Nanobody designs against a SnoaL-like polyketide cyclase

The starting design is a 112-residue nanobody (VHH) that sits against a helix and nearby loops of a SnoaL-like polyketide cyclase from Chitinophaga. All structures and binding effects here are computed, and only experiments could confirm them.

Target, possibly one domain of the protein: MTTQEKNKIIVRKFNEEFLMNGDLEVFETVVDKDFINYNFPASEDTRTITRDFIYTLHKAITNRKLTIIDMLTEGDKVVTFKTIEGTLSAPFMNATVIGSKITLKIIDIVQLRDEKYIGHWSVREVII

Starting design: EVQLVESGGGLVQAGGSLRLSCVASGIILGDFNMAWYRQPPGNERDWVATILIFRIKYADSVKGRFTVSRDNAKNTLYLQMNSLEPEDTATYYCWDLLILIWGQGTLVTVSS

Predicted starting complex, target first:
């Protein structure tokens, strides 16, 4: 199994077990101690901010369904195009109508080294 | 429209205190992943403090002097600044790390 094939498996596991189900042990195992989320200023503890995002996500969106639309690799990076659909259960950004359907449309890039996350970039669109 | 508006800046003598406010409209401020930054005249923005889920982190230069708090009913984040020094002179910004927006800033000038 190539490194790129292994990396796709790791990214799928992270999406399914950590992002969707909140398995913090998966986060601590998969995400390197030196990990940087480049969406945030370099002065921030971006690893902690990334871990803690699931508390916001899980509070705000219930009955979550992940759809991985595509997953591409180049070198040490995995690009994932995905949606997370669900029911709005707490205010989230400018979405405030509790009980409505919400969709997060996400493209992210993860950089891996030795089967661990070392970098992350993403763009997201909230559809309501 | 989504906005963060800072206020409470002004001129203060060294050793004095100010309380800055950051009021959000168009969004509800999260309980965490909020930050304060400052930009000294002619310099880049410097980190001041970040509210994380289980703790608030402060830059070494402000520890013990600055305190972050919030009022959920008013959708407002606060920065209490005590024992101010001339080096604290800057435009202060709040930042929402979830949606990556900045406020307009409020100027604090600390005179000798």
């Amino acid at each position: 199994m190539t490194t790129q094939e292994k990396n796709k498996i790791i990214v799928r596991k992270f999406n399914e077990e950590f992002l969707m189900n909140g398995d913090l042990e998966v986060f601590e195992t998969v995400v390197d101690k030196d990990f940087i989320n480049y969406n945030f200023p370099a002065s921030e503890d971006t690893r902690t901010i990334t871990r803690d995002f699931i508390y916001t996500l899980h509070k705000a969106i219930t009955n979550r369904k992940l759809t991985i639309i595509d997953m591409l690799t180049e070198g040490d990076k995995v690009v994932t195009f995905k949606t997370i659909e669900g029911t709005l259960s707490a205010p989230f950004m400018n979405a405030t109508v509790i009980g409505s359907k919400i969709t997060l449309k996400i493209i992210d890039i993860v950089q891996l080294r030795d089967e661990k996350y070392i970098g992350h970039w993403s763009v997201r669109e909230v559809i309501i | 429209e989504v906005q963060l508006v800072e206020s409470g800046g002004g001129l203060v003598q060294a050793g004095g205190s100010l309380r800055l406010s950051c009021v959000a409209s168009g969004i509800i401020l999260g309980d965490f992943n909020m930050a304060w930054y400052r930009q000294p005249p002619g310099n880049e923005r410097d980190w001041v403090a970040t509210i994380l889920i289980f703790r608030i982190k402060y830059a070494d230069s402000v520890k013990g002097r600055f305190t972050v708090s919030r009022d959920n009913a008013k959708n407002t984040l606060y920065l209490q600044m005590n024992s101010l020094e001339p080096e604290d002179t800057a435009t202060y910004y709040c930042w929402d790390l979830l949606i990556l927006i900045w406020g307009q800033g409020t100027l604090v000038t600390v005179s000798s």

Numbering is sequential along each chain, not by an antibody scheme, and swaps are always in the binder. CDR1 rests on target Asp52, Pro91 and Met93. CDR2 lies against helix residues Ile49, Asp52 and Tyr55 and forms salt bridges to target Asp45. CDR3 reaches target Phe40, Pro41, Phe53, Met93 and Arg124, while framework residues Tyr37 and Trp47 meet the target loop around Ser43.

1. Lys57Arg/Leu98Ala/Leu100Gln replaces a lysine paired with target Asp45, a leucine against Phe53 and Arg124, and another against Phe40. The design is expected to be a stronger binder and is carried forward. In a shifted pose, Arg57 pairs with target Glu44 and Asp45, Ala98 makes a backbone-to-backbone hydrogen bond with target Met93, and Gln100 hydrogen-bonds to target Arg124. Arginine's broad charged group probably suits the acidic loop, and a smaller residue 98 may let the backbones meet.

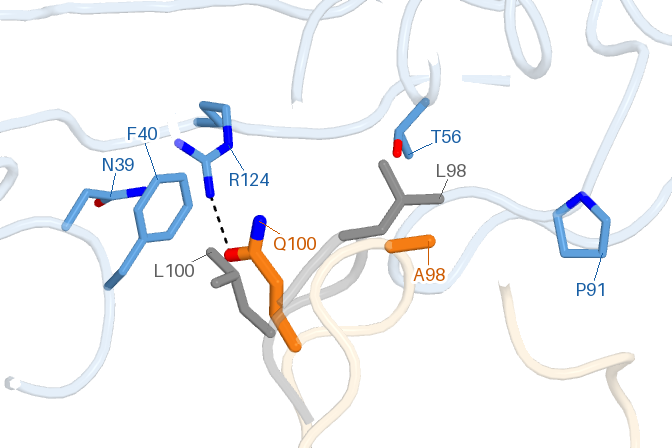
Leu98Ala/Leu100Gln in the new pose, with old side chains overlaid in gray, new ones in orange, and target residues including Phe40, Thr56 and Arg124 in blue. Each close-up shows one of several predicted models, with close polar atoms joined by dashes; the text counts only contacts that most of the models share.

2. In Ile27Leu/Trp95Tyr/Ile99Tyr, the outgoing Ile27 rests on target Pro91, Trp95 covers target Phe40 and Pro41, and Ile99 grazes target Met93. A much weaker binder is expected. No reliable pose emerges, so contacts cannot explain the result or single out a swap.

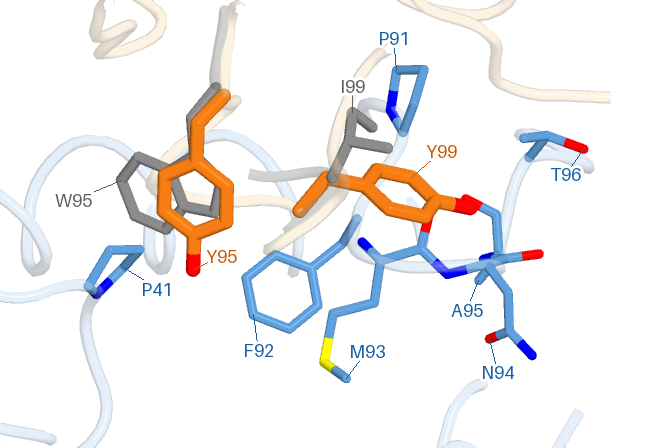
Trp95Tyr/Ile99Tyr laid onto the earlier pose, near target Pro41, Pro91 and Met93.

3. Gly30Glu/Met34Leu/Leu52Ile/Phe54Asp changes positions of which only Leu52 has a steady contact, with target Thr48. This is expected to be a stronger binder and becomes the best design so far. The pose moves, and Ile52 lies against target Ile49, Asp52 and Phe53. Binder Asp31 gains a salt bridge to target Lys59, and binder Asn33 a hydrogen bond to target Thr56. Isoleucine's shape may fit the helix better, though the other swaps, still without steady contacts, could act through loop conformation.

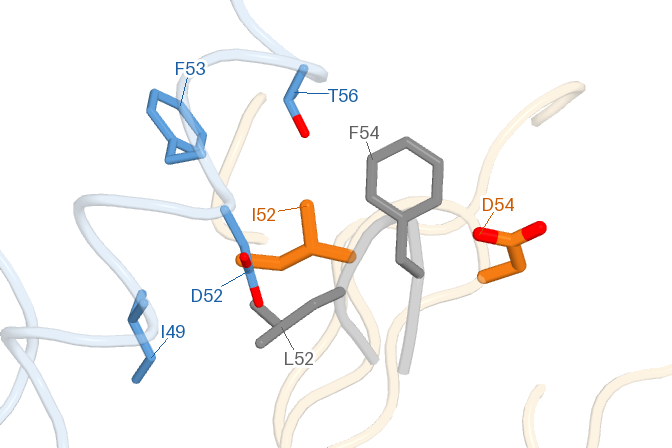
Leu52Ile/Phe54Asp in the new pose, with target Ile49, Asp52, Phe53 and Thr56.

4. Asn33Arg/Ile99Ala alters the asparagine bonded to target Thr56 and the isoleucine now on target Pro91. The result is expected to be a far weaker binder. Arg33 keeps that bond and reaches target Asp52 and Tyr55, but the nanobody shifts, losing packing on target Lys59 and Thr96. Ala99 only brushes target Met93. The long arginine may displace its neighbours, while alanine seems too short to cover the proline.

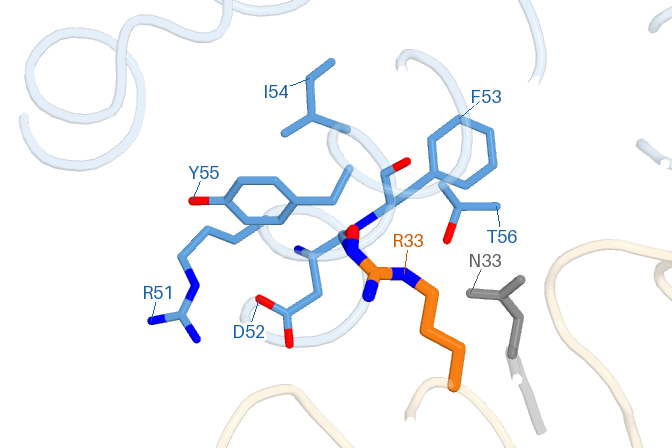
Asn33Arg beside target Asp52, Tyr55 and Thr56.

5. Asn33Leu/Ile53Glu/Gln100Met replaces the same asparagine, an isoleucine on target Tyr55 and Lys59, and a glutamine skimming target Met93 and Arg124. The expectation is a much weaker binder. Met100 settles on target Met93, but Leu33 meets the helix only lightly and Glu53 has no lasting partner. A looser hold on the helix probably outweighs the methionine contact.

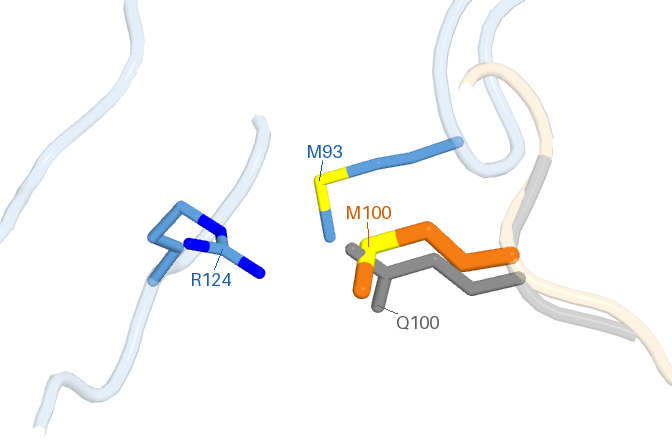
Gln100Met with target Met93 and Arg124.

6. Leu97Ile/Ile99Leu exchanges isomers where Leu97 touches target Phe40 and Phe53, and Ile99 target Pro91. The design is expected to bind about equally well and is not kept. Ile97 retains only target Phe53, while Leu99 adds target Phe92. New packing, including binder Trp95 on target Phe40, may offset lost polar bonds to target Thr56 and Lys59.

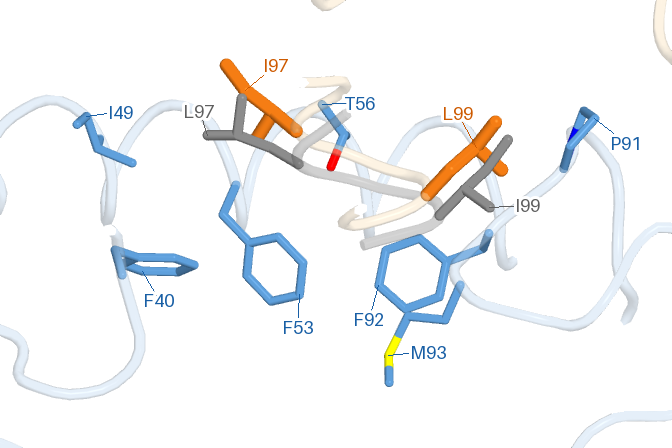
Leu97Ile/Ile99Leu among target Phe40, Phe53, Pro91 and Phe92.

7. Ile53Thr/Leu97Met changes the isoleucine on target Tyr55 and Lys59 and the leucine on target Phe40 and Phe53. It is expected to be a weaker binder. Thr53 scarcely reaches the lysine, Met97 trades target Phe40 for Asp52, and binder Arg55 loses its packing on the helix. Reduced coverage of target Tyr55 is a plausible cause.

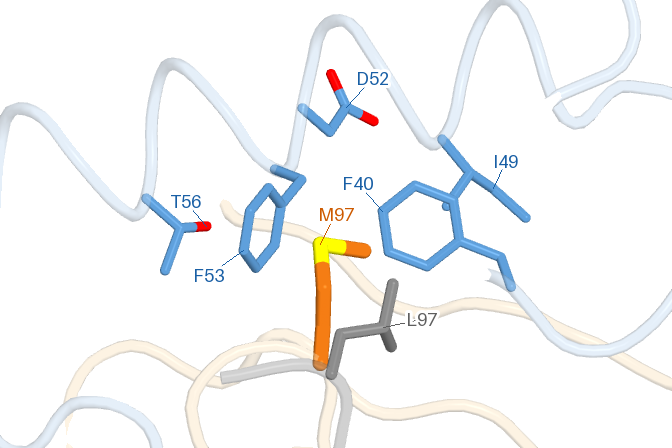
Leu97Met with target Phe40, Asp52 and Phe53.

8. Before Asp31Gln/Arg55Ser/Ala98Asn, Asp31 pairs with target Lys59, Arg55 lies on target Asp52 and Tyr55, and Ala98 bonds to the backbone of target Met93. The swaps are expected to give a weaker binder. Asn98 preserves the backbone bond, but Gln31 and Ser55 make only glancing contacts. Losing the salt bridge and arginine's long packing surface may account for this.

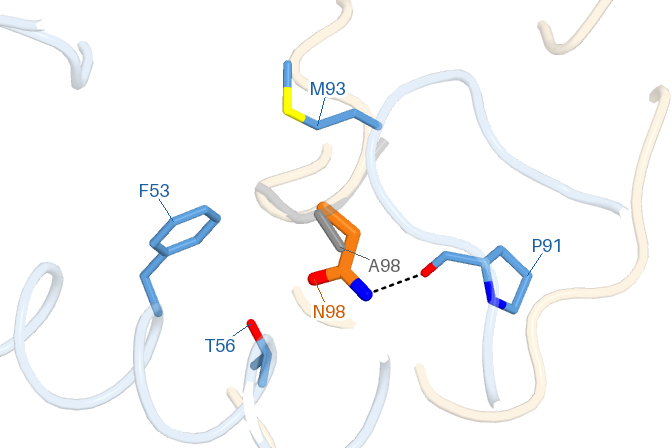
Ala98Asn amid target Phe53, Thr56, Pro91 and Met93.

9. Ile53Ser/Arg55Phe replaces CDR2 residues that share target Tyr55 and also touch target Lys59 and Asp52, respectively. A far weaker binder is expected. Neither new side chain holds a steady contact, and packing on target Thr56 and Pro91 is lost elsewhere. Serine probably lacks the reach, and the rigid phenyl ring may be unable to follow arginine's path.

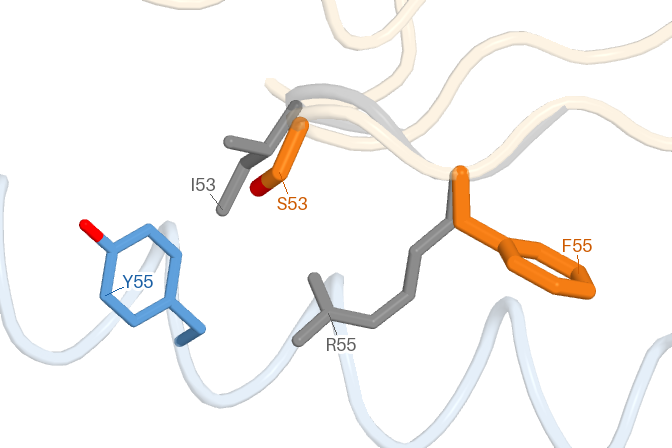
Ile53Ser/Arg55Phe in the new pose, with target Tyr55.

10. Ile52Pro/Arg57Val changes the isoleucine against target Ile49, Asp52 and Phe53, and the arginine now resting on target Thr48. This design is expected to be a weaker binder. The pose shifts, leaving Pro52 on target Thr48, Val57 just within reach of target Asp45, and the salt bridge to target Lys59 broken. Proline may constrain CDR2 unfavorably, and valine offers the acidic surface no charge.

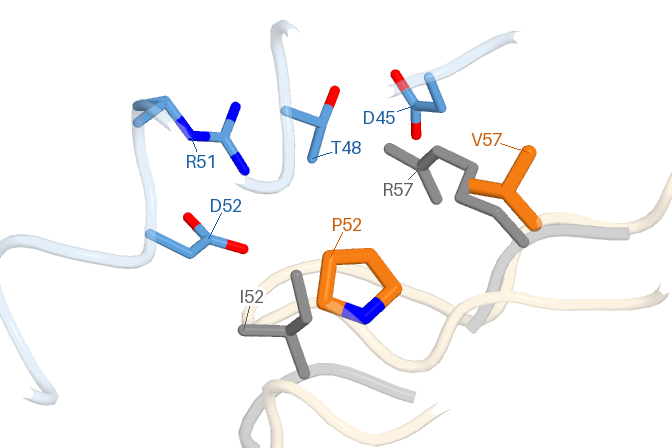
Ile52Pro/Arg57Val in the new pose, with target Asp45, Thr48 and Asp52.

11. Ile27Gln/Asp31Lys/Asn33Phe/Ile52Arg affects, in order, contacts with target Pro91 and Thr96, with Lys59, with Thr56, and with the helix around Asp52. It is expected to be a much weaker binder. In an altered pose, Gln27 keeps target Pro91, Lys31 hardly meets target Lys59, and Phe33 moves to target Ile49. Arg52 pairs with target Asp52 but sits close to target Arg51. Like charges and added bulk probably both disturb the fit.

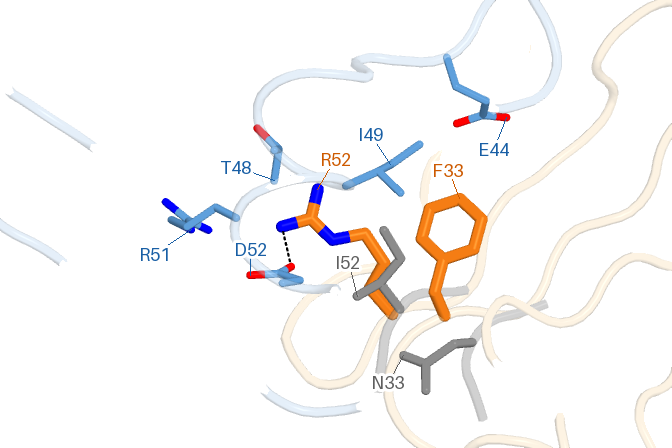
Ile52Arg/Asn33Phe in the new pose, with target Thr48, Ile49, Arg51 and Asp52.

12. Asn33Val/Ile53Glu/Ile99Thr replaces the residues on target Thr56, on Tyr55 and Lys59, and on Pro91. The combination is expected to be a stronger binder and is now the best design so far. Val33 covers target Tyr55 and Thr56, Glu53 lies along that tyrosine and hydrogen-bonds to it, and Thr99 keeps the proline contact, although the salt bridge to target Lys59 goes. Glu53 has no partner in design 5, so its value seems to depend on its surroundings, perhaps a compact residue 33.

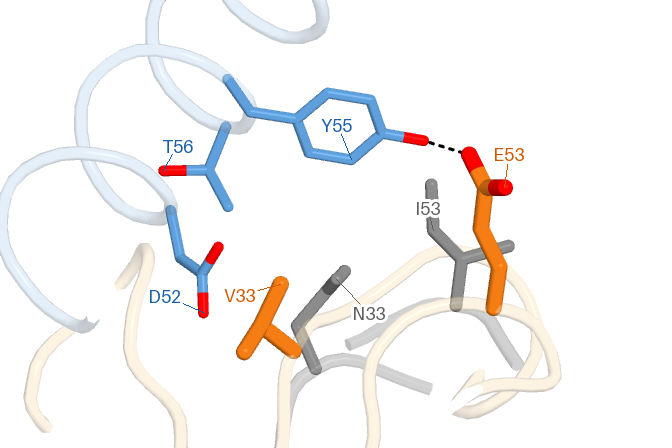
Ile53Glu/Asn33Val in the new pose, with target Asp52, Tyr55 and Thr56.

13. Thr50Ala/Glu53His removes a threonine that grazes target Asp52 and the glutamate bonded to target Tyr55. The outcome is an expected much weaker binder. Neither replacement engages the target steadily, and binder Val33 leaves target Thr56, even as the salt bridge to target Lys59 returns. Losing the tyrosine interaction is a likely cause, though the loss of threonine may also matter.

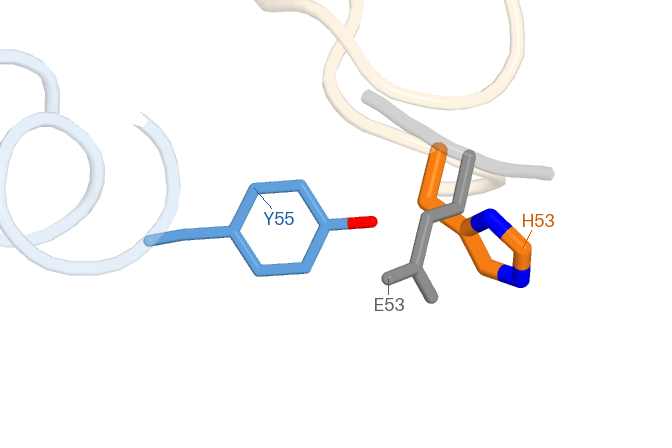
Glu53His with target Tyr55.

14. In Asp31His/Arg57Leu/Ala98Ile, the old Asp31 bonds through its backbone to target Lys59, Arg57 pairs with target Asp52 near Thr48 and Arg51, and Ala98 touches target Thr56 while bonding to Met93. A far weaker binder is expected. The nanobody repositions, putting His31 on target Ala90, Leu57 on target Ile49, and Ile98 on target Phe53 and Met93. These nonpolar contacts apparently cannot replace the lost salt bridge and backbone bonds.

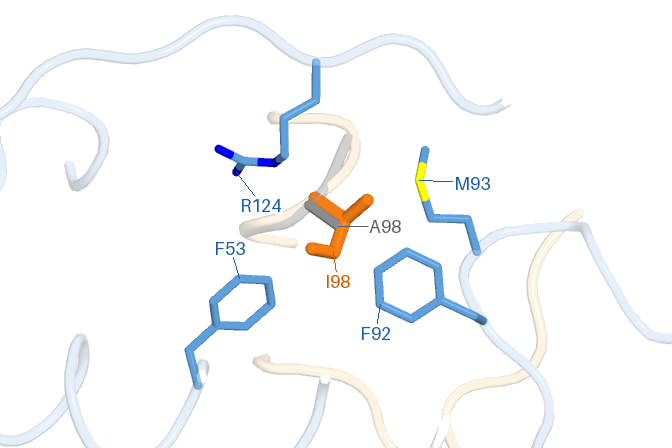
Ala98Ile in the new pose, with target Phe53, Phe92, Met93 and Arg124.

15. Leu29Val/Phe32Thr shrinks a leucine with no steady contact and a phenylalanine on target Pro91. The design is expected to be a stronger binder, and both swaps are kept. Val29 stays unengaged and Thr32 only skims target Thr56. Elsewhere, binder Asp31 regains its salt bridge to target Lys59, Val33 adds target Asp52, and the Trp47 backbone bonds to target Ser43. The benefit looks indirect, perhaps from a slimmer CDR1 letting other residues settle.

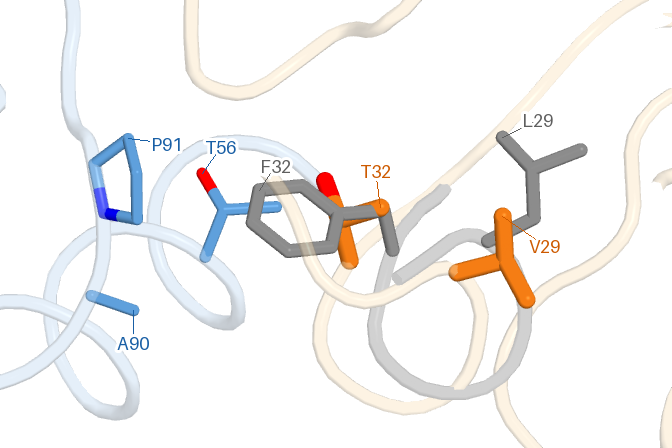
Phe32Thr/Leu29Val with target Thr56, Ala90 and Pro91.

16. Ile52Val/Leu97Ile/Thr99Val starts from Ile52 on target Asp52 and Tyr55, Leu97 spanning target Phe40, Ile49, Asp52, Phe53 and Thr56, and Thr99 on target Pro91 and Phe92. This is expected to be a weaker binder. Val52 keeps the same partners and Val99 adds target Met93, but Ile97 loses target Thr56, and binder Trp47 loses its hydrogen bonds to target Ser43 and Glu44. Small shape changes may thus loosen the framework's hold.

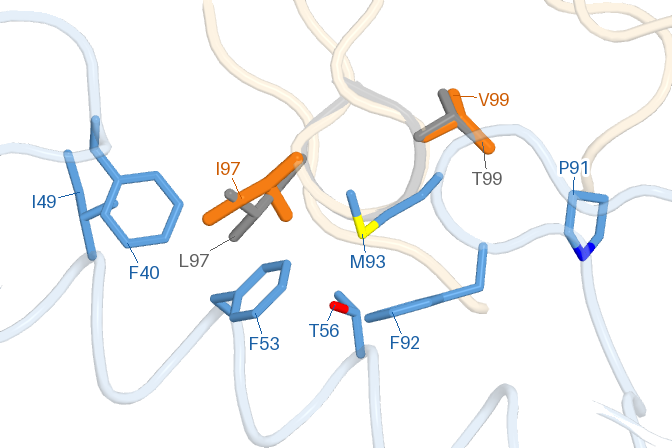
Leu97Ile/Thr99Val with target Phe40, Phe53, Thr56, Pro91 and Met93.

17. Leu97Thr/Ala98Gly trims that same leucine and the alanine on target Thr56 and Met93. The expected result is a weaker binder. Thr97 retains only target Asp52 and Phe53, while Gly98 keeps the backbone bond but loses target Thr56. Polar links to target Lys59 and Glu44 also disappear. The smaller side chains probably leave the surface between the helix and target Phe40 underfilled.

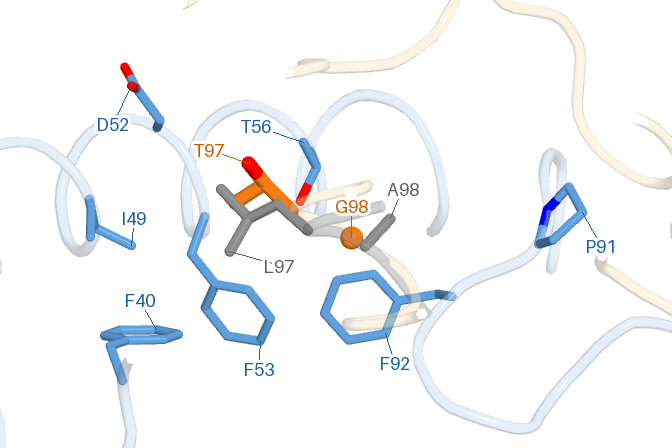
Leu97Thr/Ala98Gly with target Phe40, Ile49, Phe53 and Thr56.

Design 15 is the best overall. It has a confidently predicted interface and is expected to be a much stronger binder than the start. It carries Leu29Val/Gly30Glu/Phe32Thr/Asn33Val/Met34Leu in CDR1, Leu52Ile/Ile53Glu/Phe54Asp/Lys57Arg in CDR2, and Leu98Ala/Ile99Thr/Leu100Gln in CDR3.

Final design: EVQLVESGGGLVQAGGSLRLSCVASGIIVEDTVLAWYRQPPGNERDWVATIIEDRIRYADSVKGRFTVSRDNAKNTLYLQMNSLEPEDTATYYCWDLATQIWGQGTLVTVSS

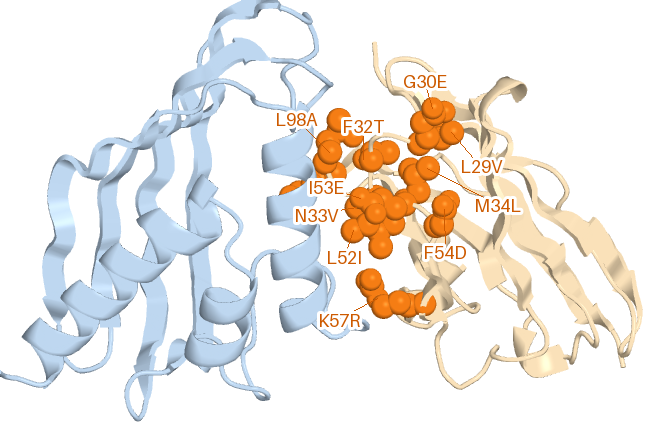
The final complex, with the target pale blue, the binder pale orange, and side chains that differ from the start as orange spheres.

The predictions favor a binder that covers the target helix from Ile49 to Thr56 with small to medium aliphatic side chains: valine at binder position 33, isoleucine at 52, leucine at 97 and alanine at 98, whose backbone also bonds to target Met93. Binder Ile27 and Thr99 cover target Pro91, while the aromatic binder residues Tyr37, Trp95 and Trp102 gather on target Pro41.

Around this core they favor matched polar partners: Asp31 for target Lys59, Glu53 (alongside Val33) for target Tyr55, Arg57 for target Glu44 and Asp52, and hydrogen bonds from Trp47 and Thr50 to target Glu44. They disfavor designs with bulky residues at binder position 33, proline or arginine at 52, nonpolar residues at 57, a shortened 97, or a residue 53 that loses target Tyr55. Since every swap is tested with others, these preferences describe combinations, and no single swap's contribution is established.